Designing a minibinder against a ProQ/FinO family protein

This site mixes aromatic and aliphatic side chains with lysines and arginines, spread over helices and loops. A binder has to cover the greasy surface while accommodating the charges nearby. The target is a ProQ/FinO family protein from Enterobacteriaceae, or possibly one domain of it. All structures and binding effects described here are predicted by computation, and none is measured.

Target sequence: QKSAVNENKKVKKKDAVAEKTRKKQPQPWYLKKQITFPPKYPKEYFEKCFNKVRAVFPELWTDEKKNLPLKSGILQDVEKYLADNPDVDLTIEEWNCAVQVMTFRWQYLQNCTVPGATRYDLYGKPAGTVKKAHATYAQLVLDARKKASEKKQLKRKG

Starting binder, 63 residues in four helices: MSEFEKILSDLSSLVNKNGLSGEDFRNFLYGFDISPEMAEVLAEDENRELVERFVEFKEKILD

Structure prediction before any mutation:
């Protein structure tokens, strides 16, 4: 009987194949669990991810626009694009690496503190504006980053 | 439970308590655009420490 329980666990593991066929269902993977922040990426890995994103979306993160606010919903746009274009040499994990670094940049956050600032989509086109609520959040993040930096310096002295 | 898991648990509770979407949760985790409703919740004094913990953690892993 305990062997039958183990066989049931194997059957449930085989049902993971059905999850592969779920790529057409746009449920965000982070809603359940298995949400992990990336480990600290080597600079070379970020550069790979950034270059791969730029190769797929050449108008994204040009020198002139790399720190400008991004379209609301751009993450969904990328997910849809990758689902619709499975042969593209870019994974969602590589996108996630690049976007997390780019949206945490000090200059990006500063540009997001300006209500009415233009947002840009994957194709470099205007796609909405920064709302007051997001500007307030961006300022909160900047303030928290400054506080964290000062706390880090104090720990080195102590 | 790791500090990361505690932060995620607290954030998940905040999202659920305020009727916010999983998309808002994902956007916040990745430091990207969030809904006005999420932004208002995150700006409340009671949630400031949670936001600071999350930002401090991200600084450790992103440089």
């Amino acid at each position: 009987q305990k062997s039958a329980v183990n066989e049931n666990k194997k059957v449930k593991k085989k049902d993971a194949v059905a999850e592969k066929t779920r790529k057409k269902q746009p449920q965000p993977w982070y809603l359940k669990k298995q949400i992990t922040f990336p480990p600290k990426y080597p600079k070379e890995y970020f550069e790979k991810c950034f270059n791969k994103v730029r190769a797929v979306f050449p108008e994204l993160w040009t020198d002139e626009k790399k720190n400008l606010p991004l379209k609301s919903g751009i993450l969904q746009d990328v997910e849809k694009y990758l689902a619709d274009n499975p042969d593209v040499d870019l994974t969602i994990e590589e996108w996630n690496c690049a976007v997390q670094v780019m949206t945490f940049r000090w200059q990006y956050l500063q540009n997001c503190t300006v209500p009415g600032a233009t947002r840009y989509d994957l194709y470099g086109k205007p796609a909405g504006t920064v709302k007051k609520a997001h500007a307030t959040y961006a300022q909160l993040v900047l303030d928290a980053r400054k506080k964290a930096s000062e706390k880090k310096q104090l720990k080195r002295k102590g | 439970m790791s500090e990361f898991e505690k932060i995620l648990s607290d954030l998940s509770s905040l999202v659920n308590k305020n009727g916010l979407s999983g998309e808002d949760f994902r956007n916040f985790l990745y430091g990207f655009d969030i809904s006005p409703e999420m932004a208002e919740v995150l700006a409340e004094d009671e949630n400031r420490e949670l936001v600071e913990r999350f930002v401090e953690f991200k600084e450790k892993i992103l440089d």

Each variant carries several swaps in the binder and is compared with the baseline, the best design so far. Because swaps come together, their individual effects can only be inferred.

1. What happens with loop swap F32->M plus E56->W, F57->Y and K58->V in helix 4? The variant is predicted to bind far more weakly. In the baseline, F32 rests on target I74, L75 and T103, E56 pairs with target K151, and F57 and K58 cover target F37 and F104. No reliable pose emerges, so the new contacts are unknown.

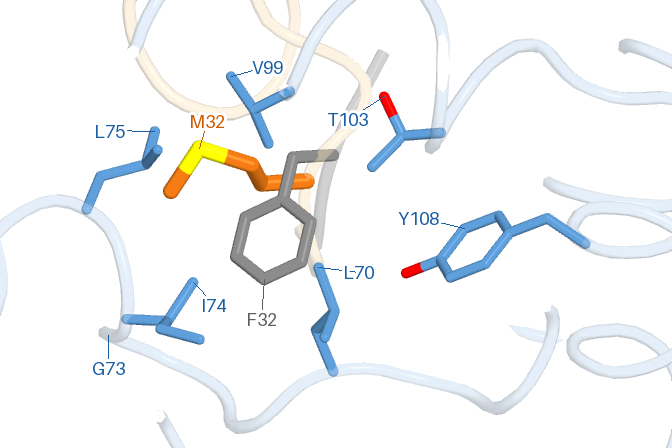
F32->M overlaid on the earlier pose near target I74, L75 and T103, with the old side chain gray, the new one orange and target residues blue. The close-ups each come from a single predicted structure, whose polar contacts are dashed; the text counts only contacts that most of the models share.

2. How does the binder fare with Y30->E in helix 2 and F32->E, D33->E and D63->L in loops? It comes out far behind in the prediction, without a dependable pose. Binder Y30 originally hydrogen-bonds to target N96, and D33 pairs with target R119. Burying a carboxylate where F32 meets target I74 and L75 is plausibly costly.

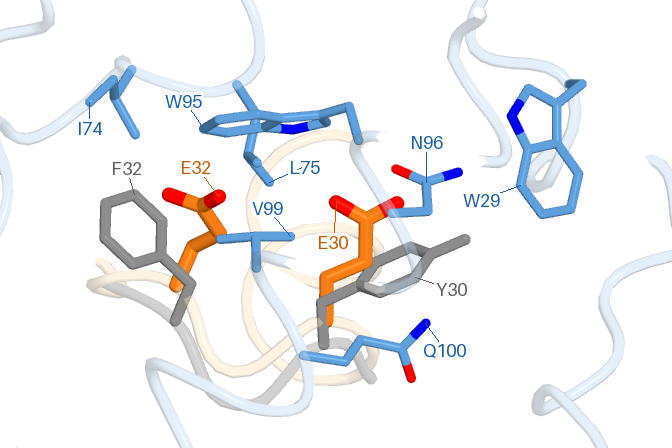
Y30->E and F32->E overlaid on the earlier pose, with target I74, L75 and N96.

3. What do S12->R and N16->S in helix 1 do alongside Y30->N in helix 2? This variant is predicted to bind more tightly and becomes the baseline. N30 still lies against target N96, though without tyrosine's hydrogen bond; R12 grazes target Y30, and S16 makes no lasting contact. Binder L29 gains a backbone hydrogen bond to target Q100, and F32 trades target L75 for L109 and Y137. The smaller residue at 30 may let this stretch settle differently.

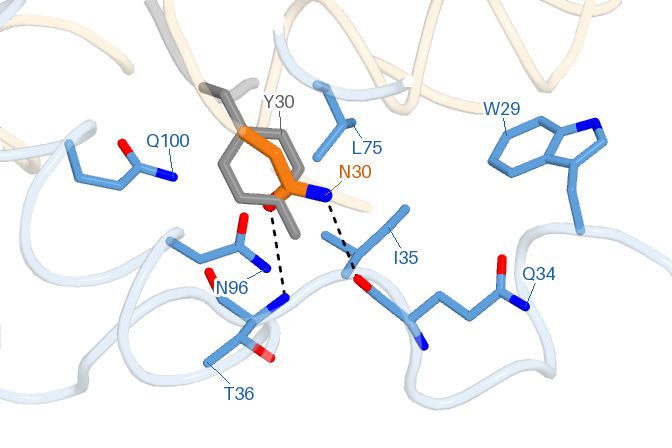
Y30->N beside target N96 and Q100.

4. What follows from R26->K in helix 2, E59->K and L62->K in helix 4, and terminal D63->W? Predicted binding is much weaker, and the model cannot place the binder with confidence. The baseline's R26 pairs with target E79, E59 pairs with target R145, and L62 covers target Y41, Q100 and F104. The lysines at 59 and 62 could bring charge repulsion and spoil nonpolar packing, respectively.

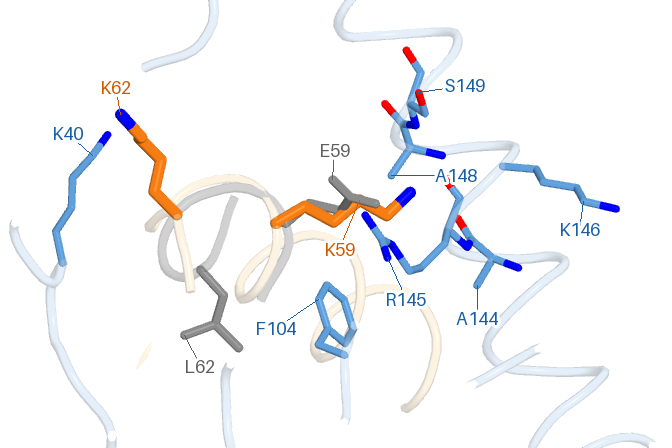
E59->K and L62->K overlaid on the earlier pose, with target F104 and R145.

5. How does R26->H in helix 2 combine with loop swaps G31->S, D33->Y and I34->V? The combination comes out behind in the prediction. H26 loses the salt bridge to target E79, while S31 stays at the fringe as glycine does. Y33 gives up aspartate's hydrogen bonds to target S72 and G73, and V34 keeps target Y137 but loses H134. The loop's looser hold may explain the decline.

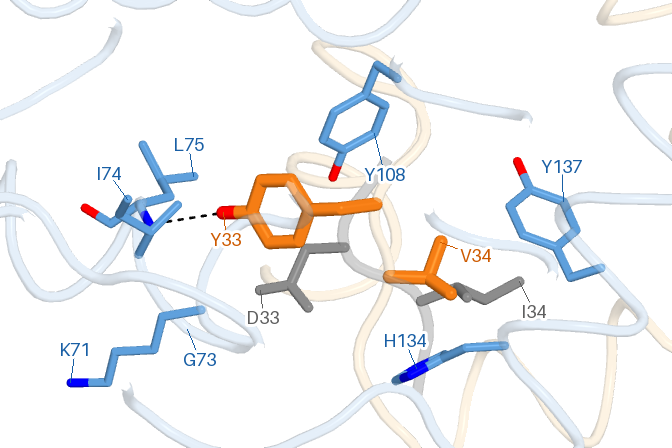
D33->Y and I34->V near target G73, H134 and Y137.

6. What comes of F4->Y and S13->R in helix 1, A43->L in helix 3 and E59->S in helix 4? The prediction puts this variant ahead, and all four swaps carry forward. Where alanine only brushes target L140, L43 packs against T136, Y137 and L140. Y4 adds target I35 to its contact with F37, and R13 stays free. The extra nonpolar packing plausibly outweighs the salt bridge to target R145 that S59 gives up.

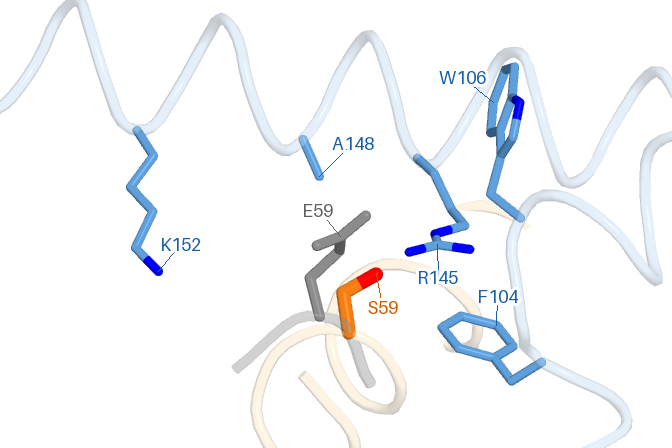
E59->S near target F104 and R145.

7. What is the effect of L42->F in helix 3 with S59->T, I61->R and L62->K in helix 4? The variant falls far behind in the prediction and has no trustworthy pose. Baseline L42, I61 and L62 rest on target Y137, F37 and F104, respectively, while S59 is marginal. Charging two of those aliphatic positions is a likely cost.

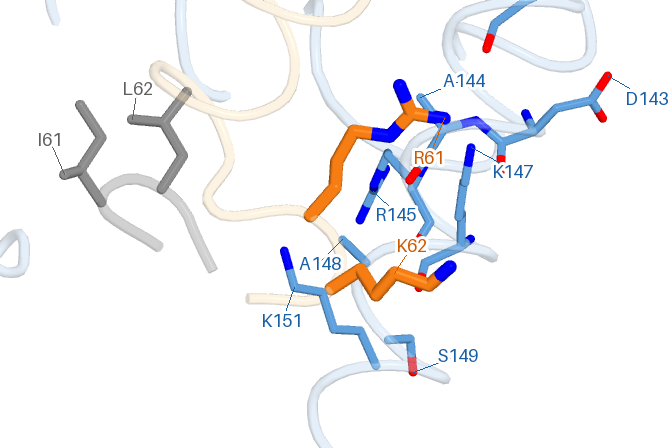
I61->R and L62->K overlaid on the earlier pose, with target A144, R145 and A148.

8. What about terminal M1->Q, R26->E in helix 2 and P36->D in helix 3? Predicted binding is about the same, so the baseline stays. E26 still touches target L75 but now faces target E79 with like charge. D36 lies against target K131, as proline does, and Q1 makes no contact. The salt bridge at 26 seems dispensable, unless another swap offsets its loss.

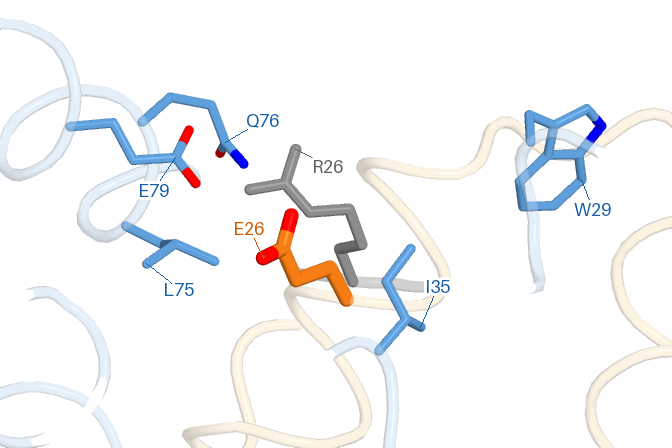
R26->E near target L75 and E79.

9. Where do F25->L, R26->H and N27->W in helix 2 lead, together with loop swap F32->S? They yield a variant predicted to bind more weakly. L25 loses target Y30, which H26 now touches in place of its former partners, and W27 replaces a hydrogen bond to target Q76 with packing. F32 fills a pocket lined by target L109, H134, Y137, A138 and V141, whereas S32 reaches only V99. Uncovering this surface probably contributes.

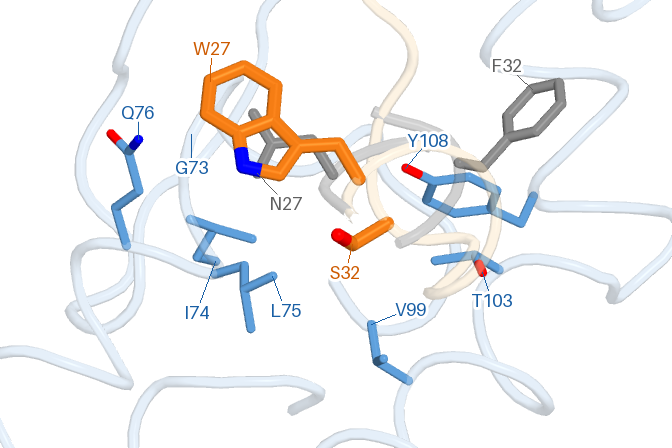
F32->S and N27->W with target G73, Q76 and V99.

10. What results from E5->N in helix 1, R26->Y in helix 2, G31->Q in the loop and R48->Y in helix 4? Much weaker binding is predicted. Q31 reaches target F104 and Y26 keeps target L75, but Y48 has less hold on target L140 than arginine does. The whole binder shifts, parting F32 from target Y137 and breaking N30's hydrogen bond to target N96. The contacts do not reveal which swap drives the movement.

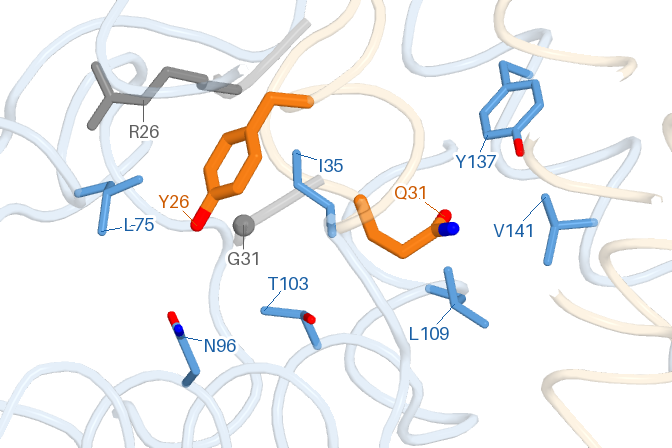
R26->Y and G31->Q with target L75, T103 and Y137.

11. How do L8->A and R12->K in helix 1 work with F25->R in helix 2? The variant comes out behind in the prediction. L8's contact with target I35 disappears, as do those of R12 and F25 with target Y30. None of the replacements finds a partner, suggesting that covering this target loop and the adjoining helix is worthwhile.

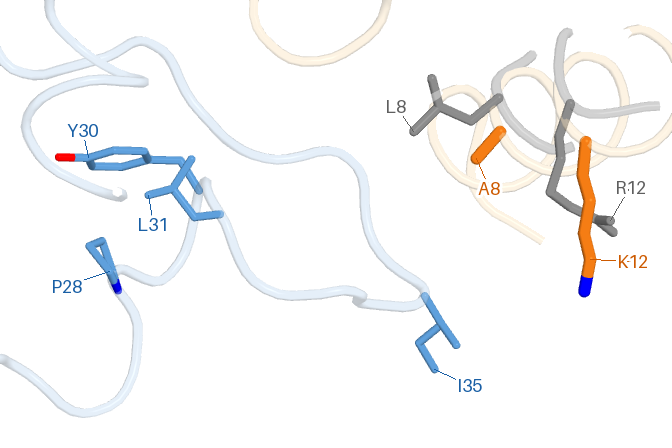
R12->K and L8->A near target Y30 and I35.

12. What happens with Y4->I in helix 1 and E52->Y and I61->F in helix 4? The binder is predicted to bind far more weakly, and its placement is uncertain. In the baseline, Y4 and I61 both touch target F37, and E52 pairs with target K147. Tyrosine cannot supply that charge, and the other swaps may disturb the fit around target F37.

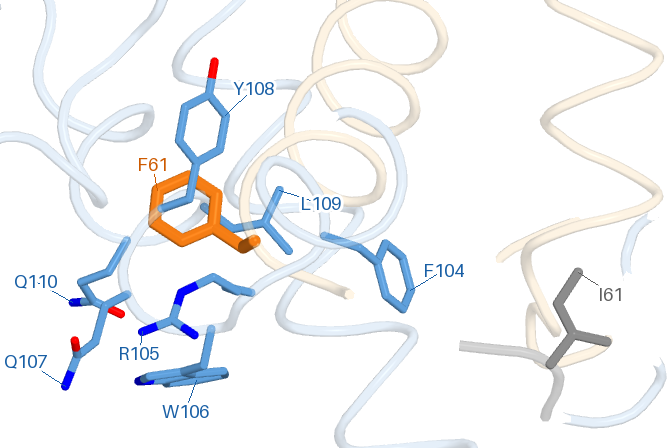
I61->F overlaid on the earlier pose, with target F104, W106 and Y108.

13. How does helix 4 respond to R48->D, V51->I and E56->A? This variant lands far behind in the prediction, with no credible pose. Baseline R48 and V51 cover target L140, and E56 pairs with target K151. Aspartate offers less nonpolar length than arginine, isoleucine may crowd the site, and alanine cannot form a salt bridge.

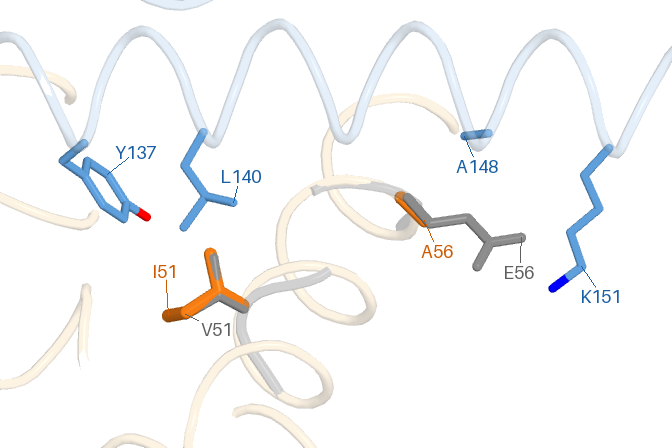
V51->I and E56->A overlaid on the earlier pose, with target L140 and K151.

14. What do loop swaps G31->Y and F32->T do with L42->M in helix 3? The prediction shows little change, and the baseline is kept. T32 leaves phenylalanine's pocket to touch target I74 and form a backbone hydrogen bond with R119. Y31 makes far fuller contact than glycine, covering target F104, Y137 and V141, while M42 retains Y137. One ring apparently stands in for its neighbor.

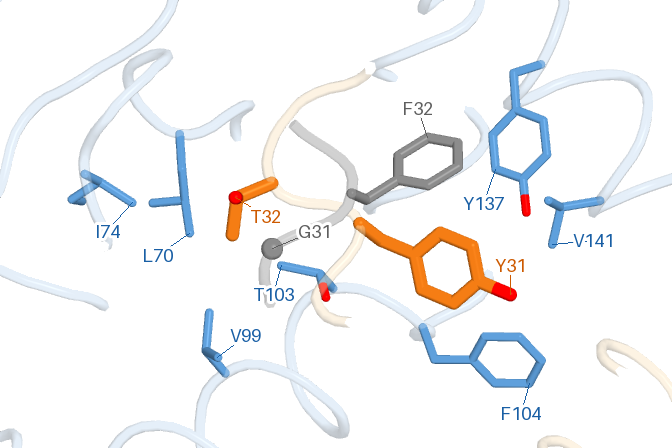
F32->T and G31->Y with target I74, F104, Y137 and V141.

15. What follows from R12->I in helix 1 plus E52->W, E56->Y and K58->V in helix 4? Predicted binding weakens sharply, and no pose can be trusted. The swaps remove both glutamates that pair with target K147 and K151, and shorten the side chains resting on target Y30 and F104. Aromatic bulk seems a poor substitute for charge beside these lysines.

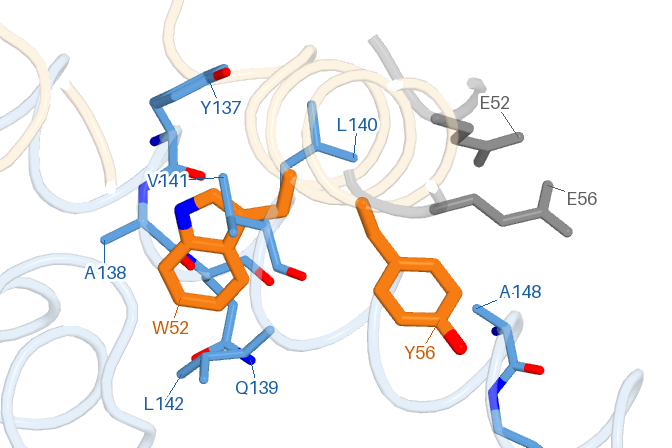
E52->W and E56->Y overlaid on the earlier pose, with target L140, V141 and A148.

16. What comes of A39->V, E40->R and L43->F in helix 3 with E52->R in helix 4? The prediction places the variant far behind. V39 adds target T136 to A133, but F43 loses target Y137 and R40 makes no contact. R52 forfeits the salt bridge to target K147. The binder shifts, taking F32 off target Y137 and V141; added bulk and reversed charge may both contribute.

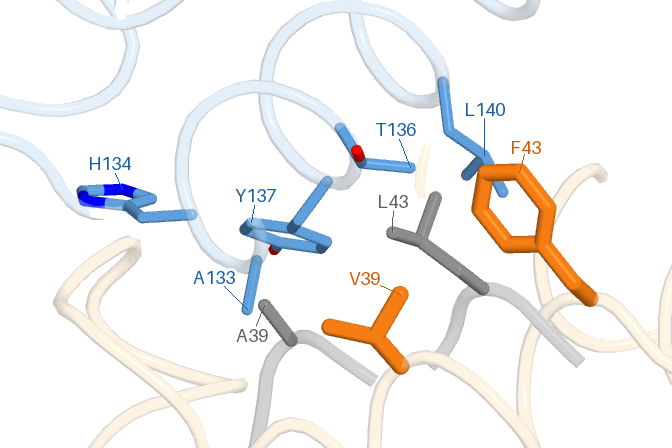
L43->F and A39->V with target A133, T136, Y137 and L140.

17. How does the binder fare with L8->Y in helix 1 and E56->D, S59->E and I61->F in helix 4? It is predicted to bind much more weakly. Y8 adds target T36 to I35, and E59 restores the salt bridge to target R145. However, the shorter D56 no longer pairs with target K151, and F61 leaves target F37 for K40. Those losses may outweigh the gains.

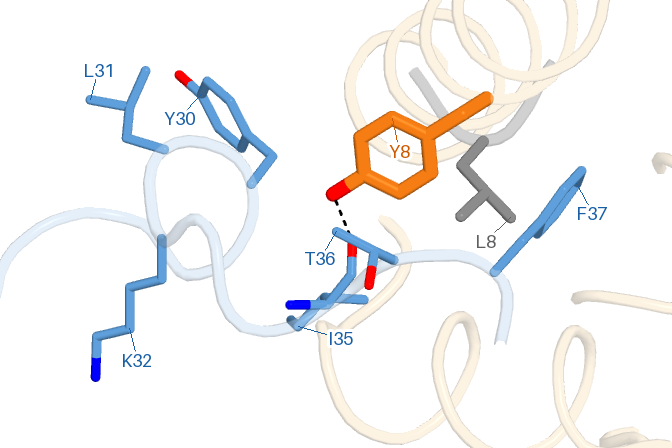
L8->Y near target I35 and T36.

18. What is the effect of loop swaps L20->V, F32->L and I34->P with P36->D in helix 3? The variant is predicted to bind more tightly and becomes the baseline. V20, at a previously free position, forms a backbone hydrogen bond with target W29. L32 leaves the pocket for target L75, and P34 keeps target Y137. P34's backbone and D36 both hydrogen-bond to target H134, while D33 bonds to target Y108. D36 lacks these bonds in variant 8, so they probably depend on the reshaped loop.

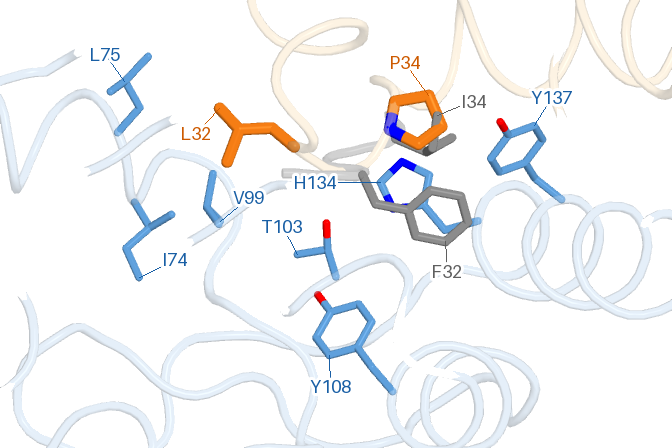
F32->L and I34->P with target L75, H134 and Y137.

Variant 18 is the best overall. It combines the swaps of variants 3, 6 and 18, has a confidently modelled interface, and is predicted to bind far more tightly than the starting design.

Final sequence: MSEYEKILSDLRRLVSKNGVSGEDFRNFLNGLDPSDEMAEVLLEDENRELVERFVEFKSKILD

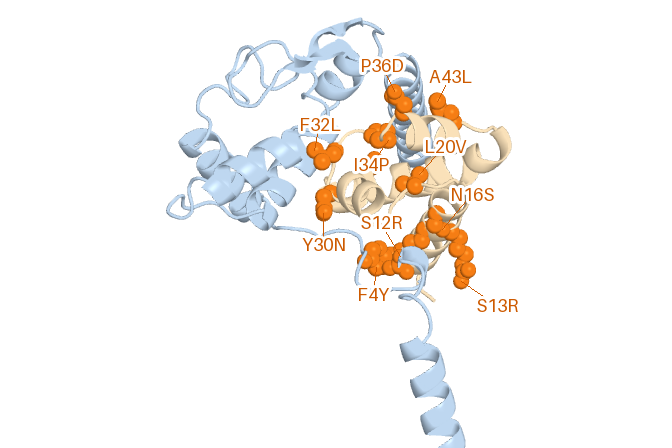
The final complex, with the target pale blue, the binder pale orange and side chains that differ from the start as orange spheres.

The predictions favor broad nonpolar coverage. Binder Y4, L8, F25, L29, F54 and F57 cover the target loop from I35 to F37. Aliphatic L42, L43, V51 and V55 line the target helix from T136 to R145, with F28 on target Y137, while K58 and L62 cover target F104.

They also favor well-placed polar groups: D33 near target Y108 and R119, P34 and D36 at target H134, and glutamates at binder 52 and 56 near target K147 and K151. Every variant replacing either glutamate falls far behind, although the final model retains only the salt bridge from E52. Binder 32 can do without a ring when its neighbors change too, and the salt bridges from 26 and 59 appear optional.

The predictions argue against stripping side chains from the surface around target Y30 and I35, putting charge at binder 32, 61 or 62, and enlarging I61 to phenylalanine, though each of these warnings rests on combined swaps.